Side-chain replacements in a minibinder against ComK

The target was a ComK protein from Proteinivoraceae, and the sequence used may represent one domain of it. The site was largely helical, with a short stretch of strand and a few loop residues, and it mixed hydrophobic side chains with polar and charged ones.

Target sequence: MENIEMENLINHLAAIRPIYIEGKGKGCEIYLNDGSIIIDKREASTIVKDLAGYLAVDLGSLKKFCSHRLTAKNSLPLPLTPKLMLVPLRLRKPKVIKDSATGYVNFFSIVNIQQKGRCSHLHLTGDSNIICFQTLKTIQVHLVYSRLIYREWQSVYVNPYVKEVGKELYKTAKLDLIRNIMGEE

The starting design was a 93-residue minibinder with four helices. Helix 2 made most of the contacts, supported by helices 1 and 4.

Starting binder sequence: SEWEEVFERLKKRYQEGSKDVENFLILMYIKFEFVVFFLNITDEEAEEALAKMAILADKIIENGDITEEEFKEFLKNLSELGEIIDKYIEEEE

Predicted structure:
Amino acid sequence: MENIEMENLINHLAAIRPIYIEGKGKGCEIYLNDGSIIIDKREASTIVKDLAGYLAVDLGSLKKFCSHRLTAKNSLPLPLTPKLMLVPLRLRKPKVIKDSATGYVNFFSIVNIQQKGRCSHLHLTGDSNIICFQTLKTIQVHLVYSRLIYREWQSVYVNPYVKEVGKELYKTAKLDLIRNIMGEE
Amino acid sequence: SEWEEVFERLKKRYQEGSKDVENFLILMYIKFEFVVFFLNITDEEAEEALAKMAILADKIIENGDITEEEFKEFLKNLSELGEIIDKYIEEEE
């Protein structure tokens, strides 16, 4: 049962947004690519740890891989599968200084980003929208760095099934493009 | 081609003042670059299109904008790359 749920998340995860759950403290919203939202009592970082564990990925080693390539040590992207790269972004305004603001968005689920004042609105696959407490420029720089890490990660882990992933990513990108154009009717 | 129609609509939105389409082009450029790598496309025209788009993406990020001429150039290169990718996928079938 749990492995089936993790496999569903791995295939359909769009974002993990940290929230405050009344009466229970900290938790998260899990956004799926179909636009549905699941409330989870675990913190966003726990969900990421569980995803990595399911995929047999050592997060410590992955973070070292990423930090070596970027020379940056904060907000490192987490490529977990060819179709799932988690980009850490500020998705919560903490009510308590110690609380993490960090959520995670699958790069491939980002359809567009719009600046709204000092914040940005992330438009996701499935027509969901999330407020990010970072400027468009800050997010764009972060995405370009994430791109570099993904390219290096690709070159290490390329295998025969990569072509089918490429076809699927292309199809999704085309659909997102068409929907974005038509969605402004 | 369907790419021509899609990019004509994006050009129209840009001309009507919708500057948010520049960020959309950056996202599409990055995704297409990943696709080119996954499909092992080594076509010289694909590499040239990606290089031109990388320069324009850097301009958007640094300056917050590009000229209408540069936007049209971005669209042209993205459209050309899309057609190259389409051709590679069709040939594999």
């Amino acid at each position: 049962m749990e492995n089936i749920e993790m496999e569903n998340l791995i295939n359909h995860l769009a974002a993990i947004r940290p929230i405050y759950i009344e009466g229970k403290g900290k938790g998260c919203e899990i956004y799926l690519n179909d636009g549905s939202i699941i409330i989870d009592k675990r913190e966003a970082s726990t969900i990421v740890k569980d995803l990595a564990g399911y995929l047999a990925v050592d997060l410590g080693s992955l973070k070292k891989f990423c930090s070596h390539r970027l020379t940056a040590k904060n907000s490192l992207p987490l490529p977990l599968t060819p179709k799932l790269m988690l980009v850490p972004l500020r998705l919560r305004k903490p009510k308590v200084i110690k609380d993490s603001a960090t959520g995670y968005v699958n790069f491939f689920s980002i359809v567009n980003i719009q600046q709204k004042g000092r914040c940005s609105h992330l438009h996701l696959t499935g027509d969901s929208n999330i407020i990010c407490f970072q400027t468009l420029k800050t997010i764009q720089v972060h995405l370009v760095y994430s791109r570099l890490i993904y390219r290096e990660w690709q070159s290490v882990y390329v295998n025969p099934y990569v072509k089918e992933v490429g076809k699927e990513l292309y199809k999704t990108a085309k659909l997102d493009l068409i929907r974005n154009i038509m969605g402004e009717e | 081609s369907e790419w021509e129609e899609v990019f004509e609509r994006l050009k129209k939105r840009y001309q009507e003042g919708s500057k948010d389409v520049e960020n959309f082009l950056i996202l599409m450029y990055i995704k297409f670059e990943f696709v080119v790598f996954f499909l092992n496309i080594t076509d010289e025209e694909a590499e040239e299109a990606l290089a031109k788009m990388a320069i324009l993406a850097d301009k958007i990020i640094e300056n917050g904008d590009i000229t209408e001429e540069e936007f049209k150039e971005f669209l042209k290169n993205l459209s050309e790359l899309g057609e190259i990718i389409d051709k590679y996928i069709e040939e594999e079938e």

All structures and changes in binding described here were computed, and none was measured. Each variant was made from the best design so far, called the parent, and compared with it. Replacements always refer to binder residues.

1. K31I replaced a lysine in helix 2 that lay against the target's F107 and hydrogen-bonded to the backbone of its I110. The variant was predicted to bind far more weakly, and it was dropped. No reliable bound structure emerged. Isoleucine is hydrophobic but shorter than lysine and has no side-chain hydrogen-bond donor, so losing the link to the target's backbone was a likely cause.

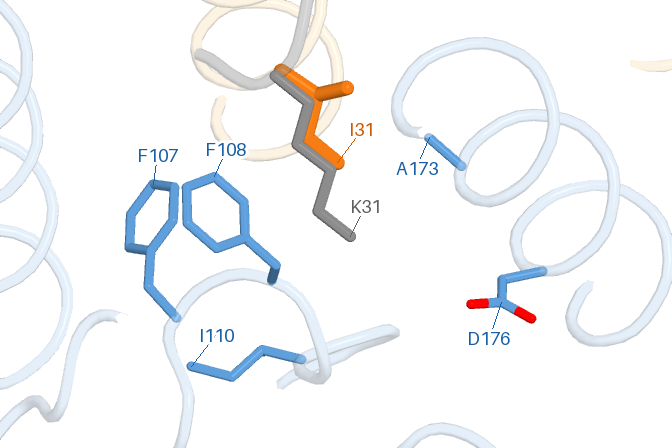
The K31I replacement beside target residues F107, I110 and D176, with the old side chain in gray, the new one in orange and the target's residues in blue. The close-ups each come from a single predicted structure, whose polar contacts are dashed; some don't hold up in repeat predictions, and the text doesn't count them.

2. I30V and F34M were made together in helix 2. I30 had touched the target's F107 and R147, while F34 had rested among its F107, F108, R147, Y150 and R151. Predicted affinity was lower, so the parent stayed. V30 kept both contacts, and M34 kept all but R151. A smaller side chain at 30 or a flexible chain in place of the ring at 34 may have filled this aromatic patch less well, but the two effects could not be separated.

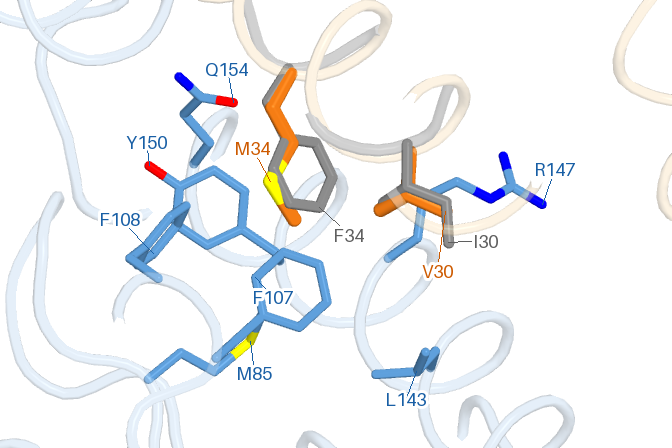
I30V and F34M with target residues F107, F108, R147 and Y150.

3. E33D shortened an acidic side chain in helix 2 that formed salt bridges with the target's R147 and R151. Predicted binding was essentially unchanged, and the replacement was not kept. D33 still reached both arginines, which suggested that the shorter acid could serve as long as both bridges survived.

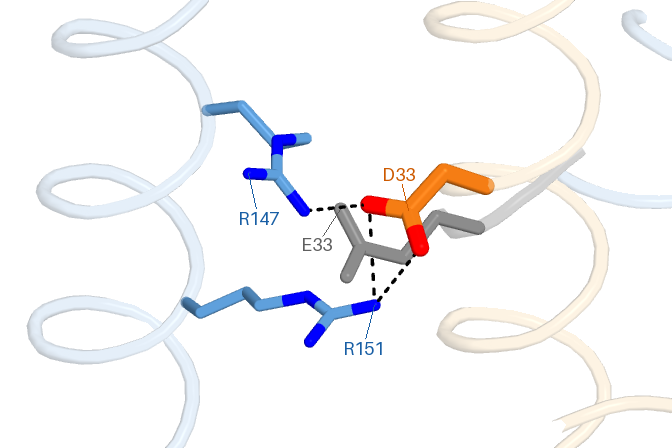
E33D with the target's R147 and R151.

4. F37L replaced a ring in helix 2 that had lain against the target's Q154 and S155. This variant was a better predicted binder and became the parent. L37 touched the target's R151 and Q154. Nearby, binder residues Y29, I30 and F34 gained packing against the target's R147, L143 and M85, respectively. The smaller leucine may have allowed helix 2 to settle more closely along the site.

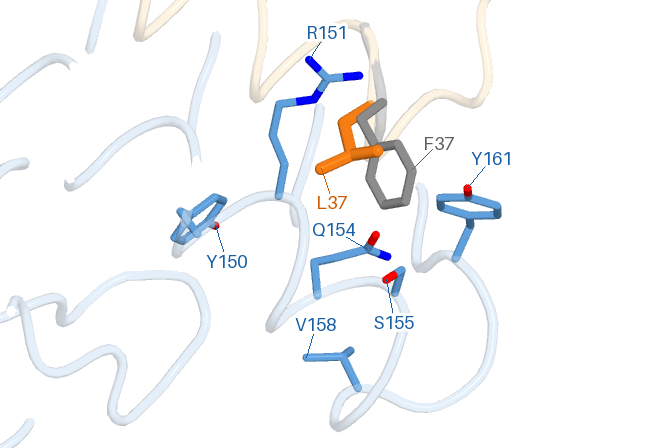
F37L with target residues R151, Q154 and S155.

5. V35H in helix 2 was combined with D86V in helix 4. V35 had been in contact with the target's L169 and Y170. D86 had packed against and hydrogen-bonded to that same tyrosine, and had formed a salt bridge with the target's K174. Predicted affinity fell sharply, and the pair was discarded. The complex could not be modelled with confidence. Histidine brought a larger, polar ring to a hydrophobic contact, while valine could make neither of aspartate's polar bonds. Either could have been responsible.

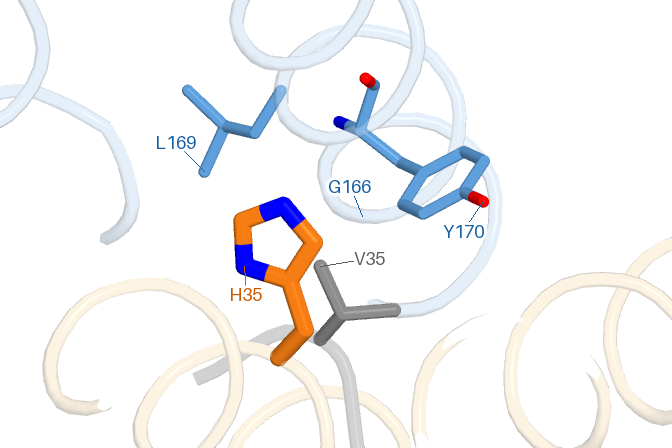
V35H with target residues G166, L169 and Y170.

6. L27F enlarged a helix 2 residue that sat against the target's I110 and N112. The result was a much poorer predicted binder, and the parent was retained. F27 kept both contacts and also reached the target's I113 and L143, but the binder's I30 lost L143 and its Y29 lost packing against R147. The ring probably took up room that neighboring side chains needed. Touching more residues did not mean fitting better.

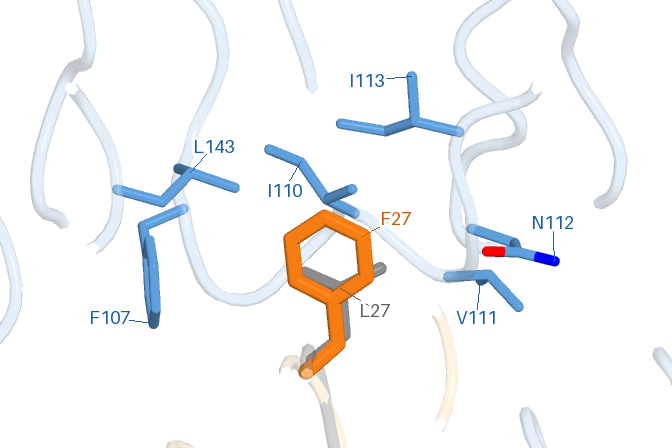
L27F with target residues I110, N112, I113 and L143.

7. I89V removed one carbon from a helix 4 residue that touched the target's K167 and Y170. Predicted affinity stayed about level, and the parent did not change. V89 held on to Y170 but no longer reached K167, so the contact with the lysine appeared to contribute little.

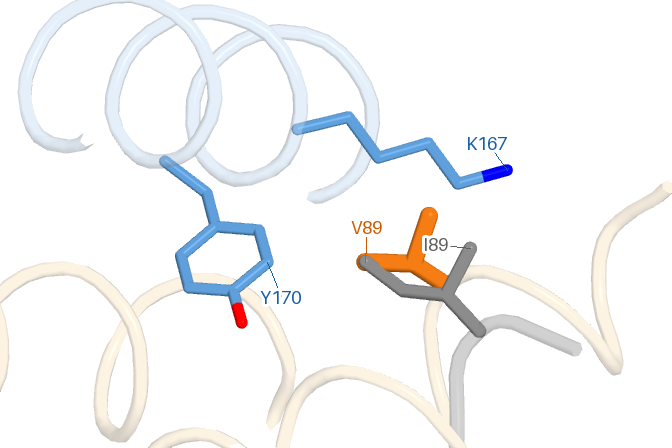
I89V with the target's K167 and Y170.

8. F24D put an acid in place of a helix 2 ring that had packed against the target's N112, L177 and N180. The variant was predicted to bind about as tightly as the parent and was not carried forward. D24 gave up that packing and made a hydrogen bond to the target's N112. The new bond may have offset the loss, at a position that seemed able to accept very different chemistry.

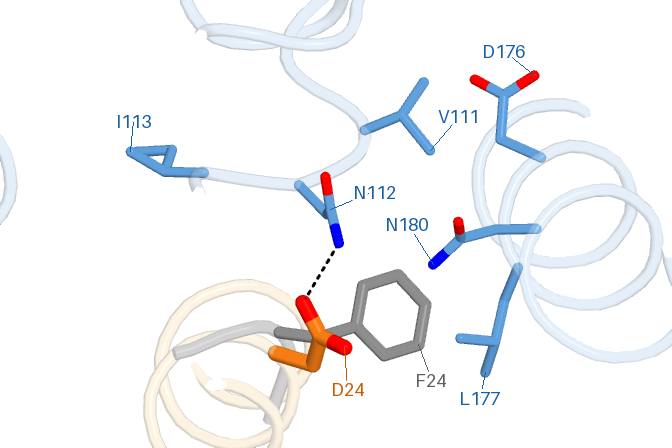
F24D with target residues N112, L177 and N180.

9. K31E and L39P were introduced together in helix 2. In this parent, K31 touched the target's F107 and A173, hydrogen-bonded to the backbone of I110 and formed a salt bridge with D176. L39 lay against the target's K163 and G166. Predicted binding was far weaker, and neither replacement was kept. No dependable placement of the binder was found. Glutamate would have put a negative charge near the target's D176 and removed the donor to the backbone, in line with the result for K31I. Proline tends to disrupt helices, however, so L39P could also have caused the loss.

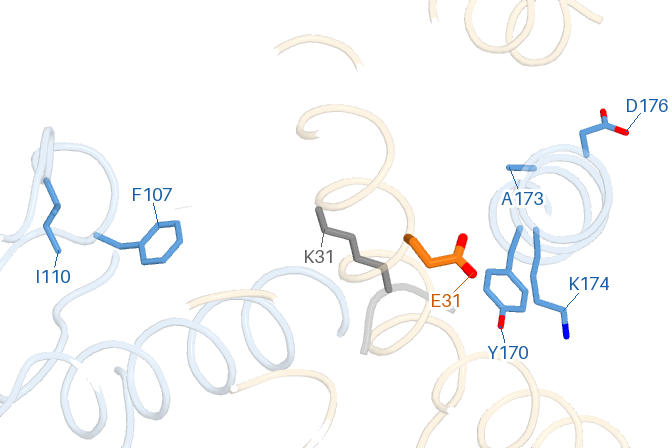
K31E with target residues F107, I110, A173 and D176.

10. F38Q exchanged a ring in helix 2 for an amide. F38 had made broad contact with the target's P82, Y150, Q154, V165, G166 and L169. The variant was predicted to bind more tightly and became the parent, with F37L retained. Q38 hydrogen-bonded to the target's Y150 and Q154 and still touched G166, while the binder's L37 gained contact with Y150. Glutamine probably suited this partly polar pocket because it could satisfy groups that phenylalanine had only covered.

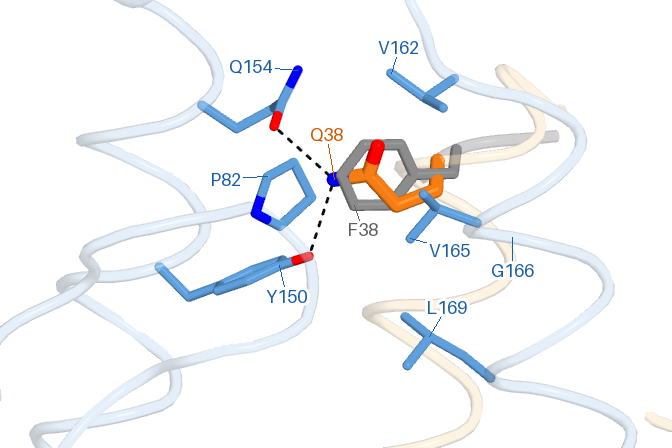
F38Q with target residues P82, Y150, Q154 and G166.

11. V6A in helix 1 accompanied I30L in helix 2. V6 had touched the target's L177 and I181, and I30 its F107, L143 and R147. Predicted affinity rose, and both replacements passed into the new parent. L30 kept the same three partners, whereas A6 moved onto the target's I178. The binder's E2 also gained contact with I178, R9 hydrogen-bonded to that residue's backbone, and L10 traded the target's I181 for N180. Alanine may have let helix 1 sit differently, or leucine may have fitted its patch better. Neither was tested alone.

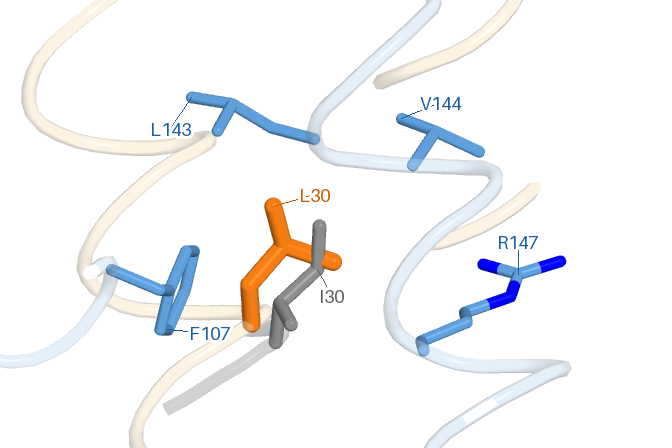
I30L with target residues F107, L143 and R147.

12. I26V trimmed a helix 2 residue that only grazed the target's Q140. This variant was a poorer predicted binder and was set aside. V26 made the same marginal contact, so the local contacts did not explain the result. Farther away, helix 1 lost its contacts with the target's I178 and leaned on I181 instead.

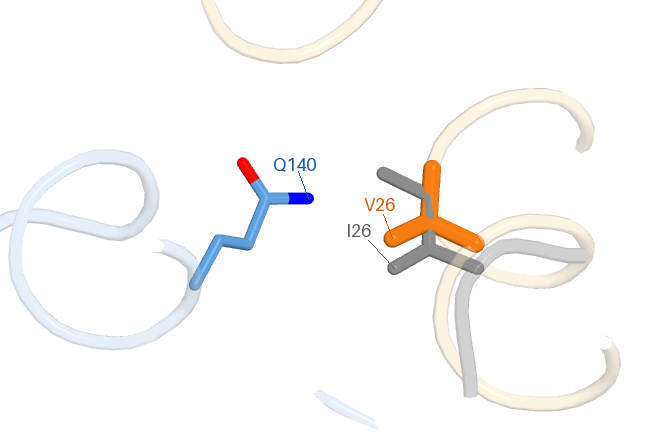
I26V with the target's Q140.

13. E33D was paired with E83N. E33 bridged the target's R147 and R151, while the binder's E83, in helix 4, had no consistent partner on the target. The pair was predicted to bind more weakly and was not adopted. N83 likewise found no steady partner. D33 now bridged only R147, and helix 1 again left the target's I178. Losing the R151 bridge might explain the difference from variant 3, although an indirect effect of E83N could not be excluded.

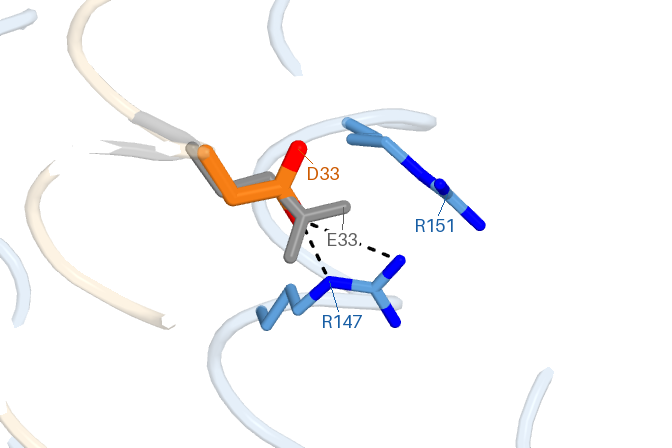
E33D, from the variant that also carried E83N, with the target's R147 and R151.

14. E33D was next combined with I89V. In the parent, E33 paired with the target's R147 and R151, and I89 touched its Y170. Predicted affinity was lower, and the parent stood. V89 preserved the tyrosine contact, but D33 again missed R151, and the binder's A6 and R9 lost the target's I178. Each replacement had been neutral alone in an earlier parent. The longer glutamate may have become more useful as the interface changed, or two small costs may have added up.

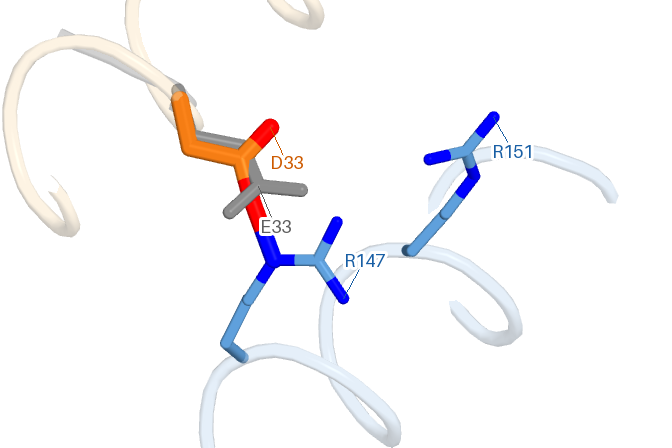
E33D, from the variant that also carried I89V, with the target's R147 and R151.

15. M28I replaced a helix 2 methionine that reached the target's A173 and L177. The variant was predicted to bind more weakly, so methionine was kept. I28 touched only L177, and helix 1 shifted from the target's I178 toward I181. The shorter, branched isoleucine was probably unable to span both partners as methionine had.

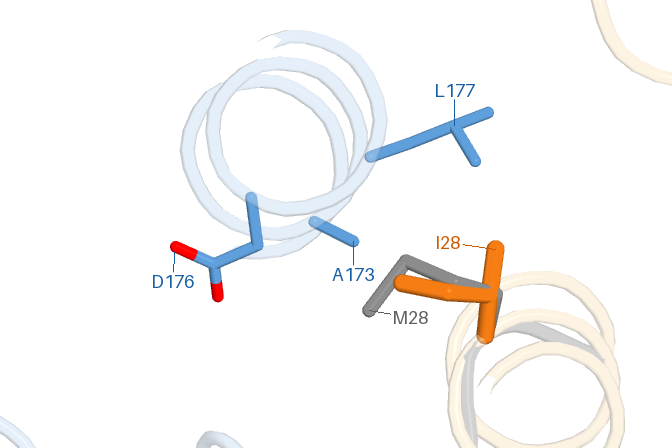
M28I with target residues A173, D176 and L177.

16. R9E in helix 1 was made with F34I in helix 2. R9 had hydrogen-bonded to the target's N180 and the backbone of I178, and F34 had packed among its M85, F107, F108, R147 and Y150. The outcome was a poorer predicted binder, which was not taken forward. E9 lost both hydrogen bonds and rested on the target's I181, while I34 lost M85. Both the missing donor and the smaller hydrophobic side chain were plausible causes, and their shares were unknown.

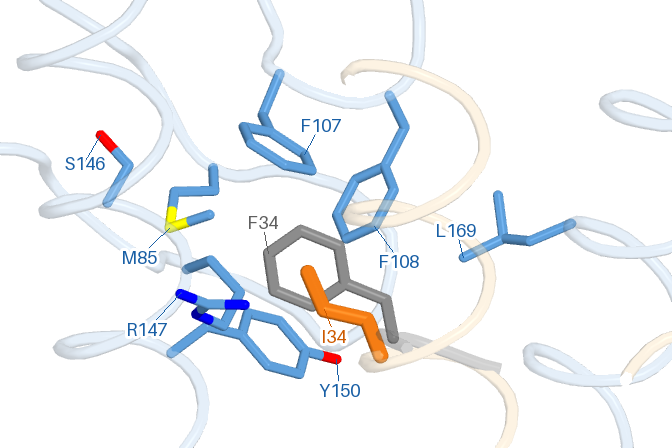
F34I with target residues M85, F107, F108, R147 and Y150.

The best design overall was variant 11, which carried V6A, I30L, F37L and F38Q. It was predicted to bind much more tightly than the starting design, and its interface was modelled with confidence.

Final binder sequence: SEWEEAFERLKKRYQEGSKDVENFLILMYLKFEFVVLQLNITDEEAEEALAKMAILADKIIENGDITEEEFKEFLKNLSELGEIIDKYIEEEE

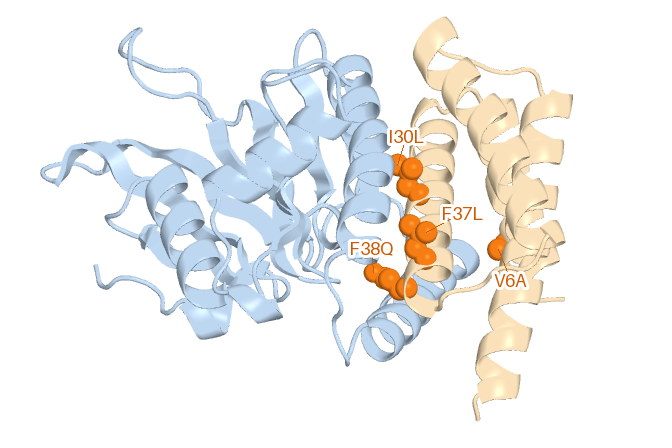
The final complex, with the target in pale blue, the binder in pale orange and the side chains that differ from the start as orange spheres.

The predictions favored a binder whose helix 2 carried the interface through a mixture of fitted hydrophobic residues and well-placed polar groups. At binder position 31 they favored lysine, which could reach the backbone of the target's I110. Leucine was preferred to phenylalanine at both 27 and 37, and methionine to isoleucine at 28. At 38, glutamine suited the pocket beside the target's Y150. Position 33 was best served by an acid that reached both R147 and R151 of the target, which glutamate did more consistently. Isoleucine was favored over valine at 26, for unclear reasons, while 24 and 89 tolerated the single replacements tried.

The evidence was less direct for residues changed only in pairs. It pointed to L30 and F34 of the binder against the target's F107 patch, V35 and D86 around the target's Y170, and A6 and R9 near its I178. The predictions argued against removing or reversing the charge at 31, adding bulk at 27 and, less certainly, placing proline in helix 2. They also cautioned against assuming that replacements neutral in one parent would remain so when combined in another.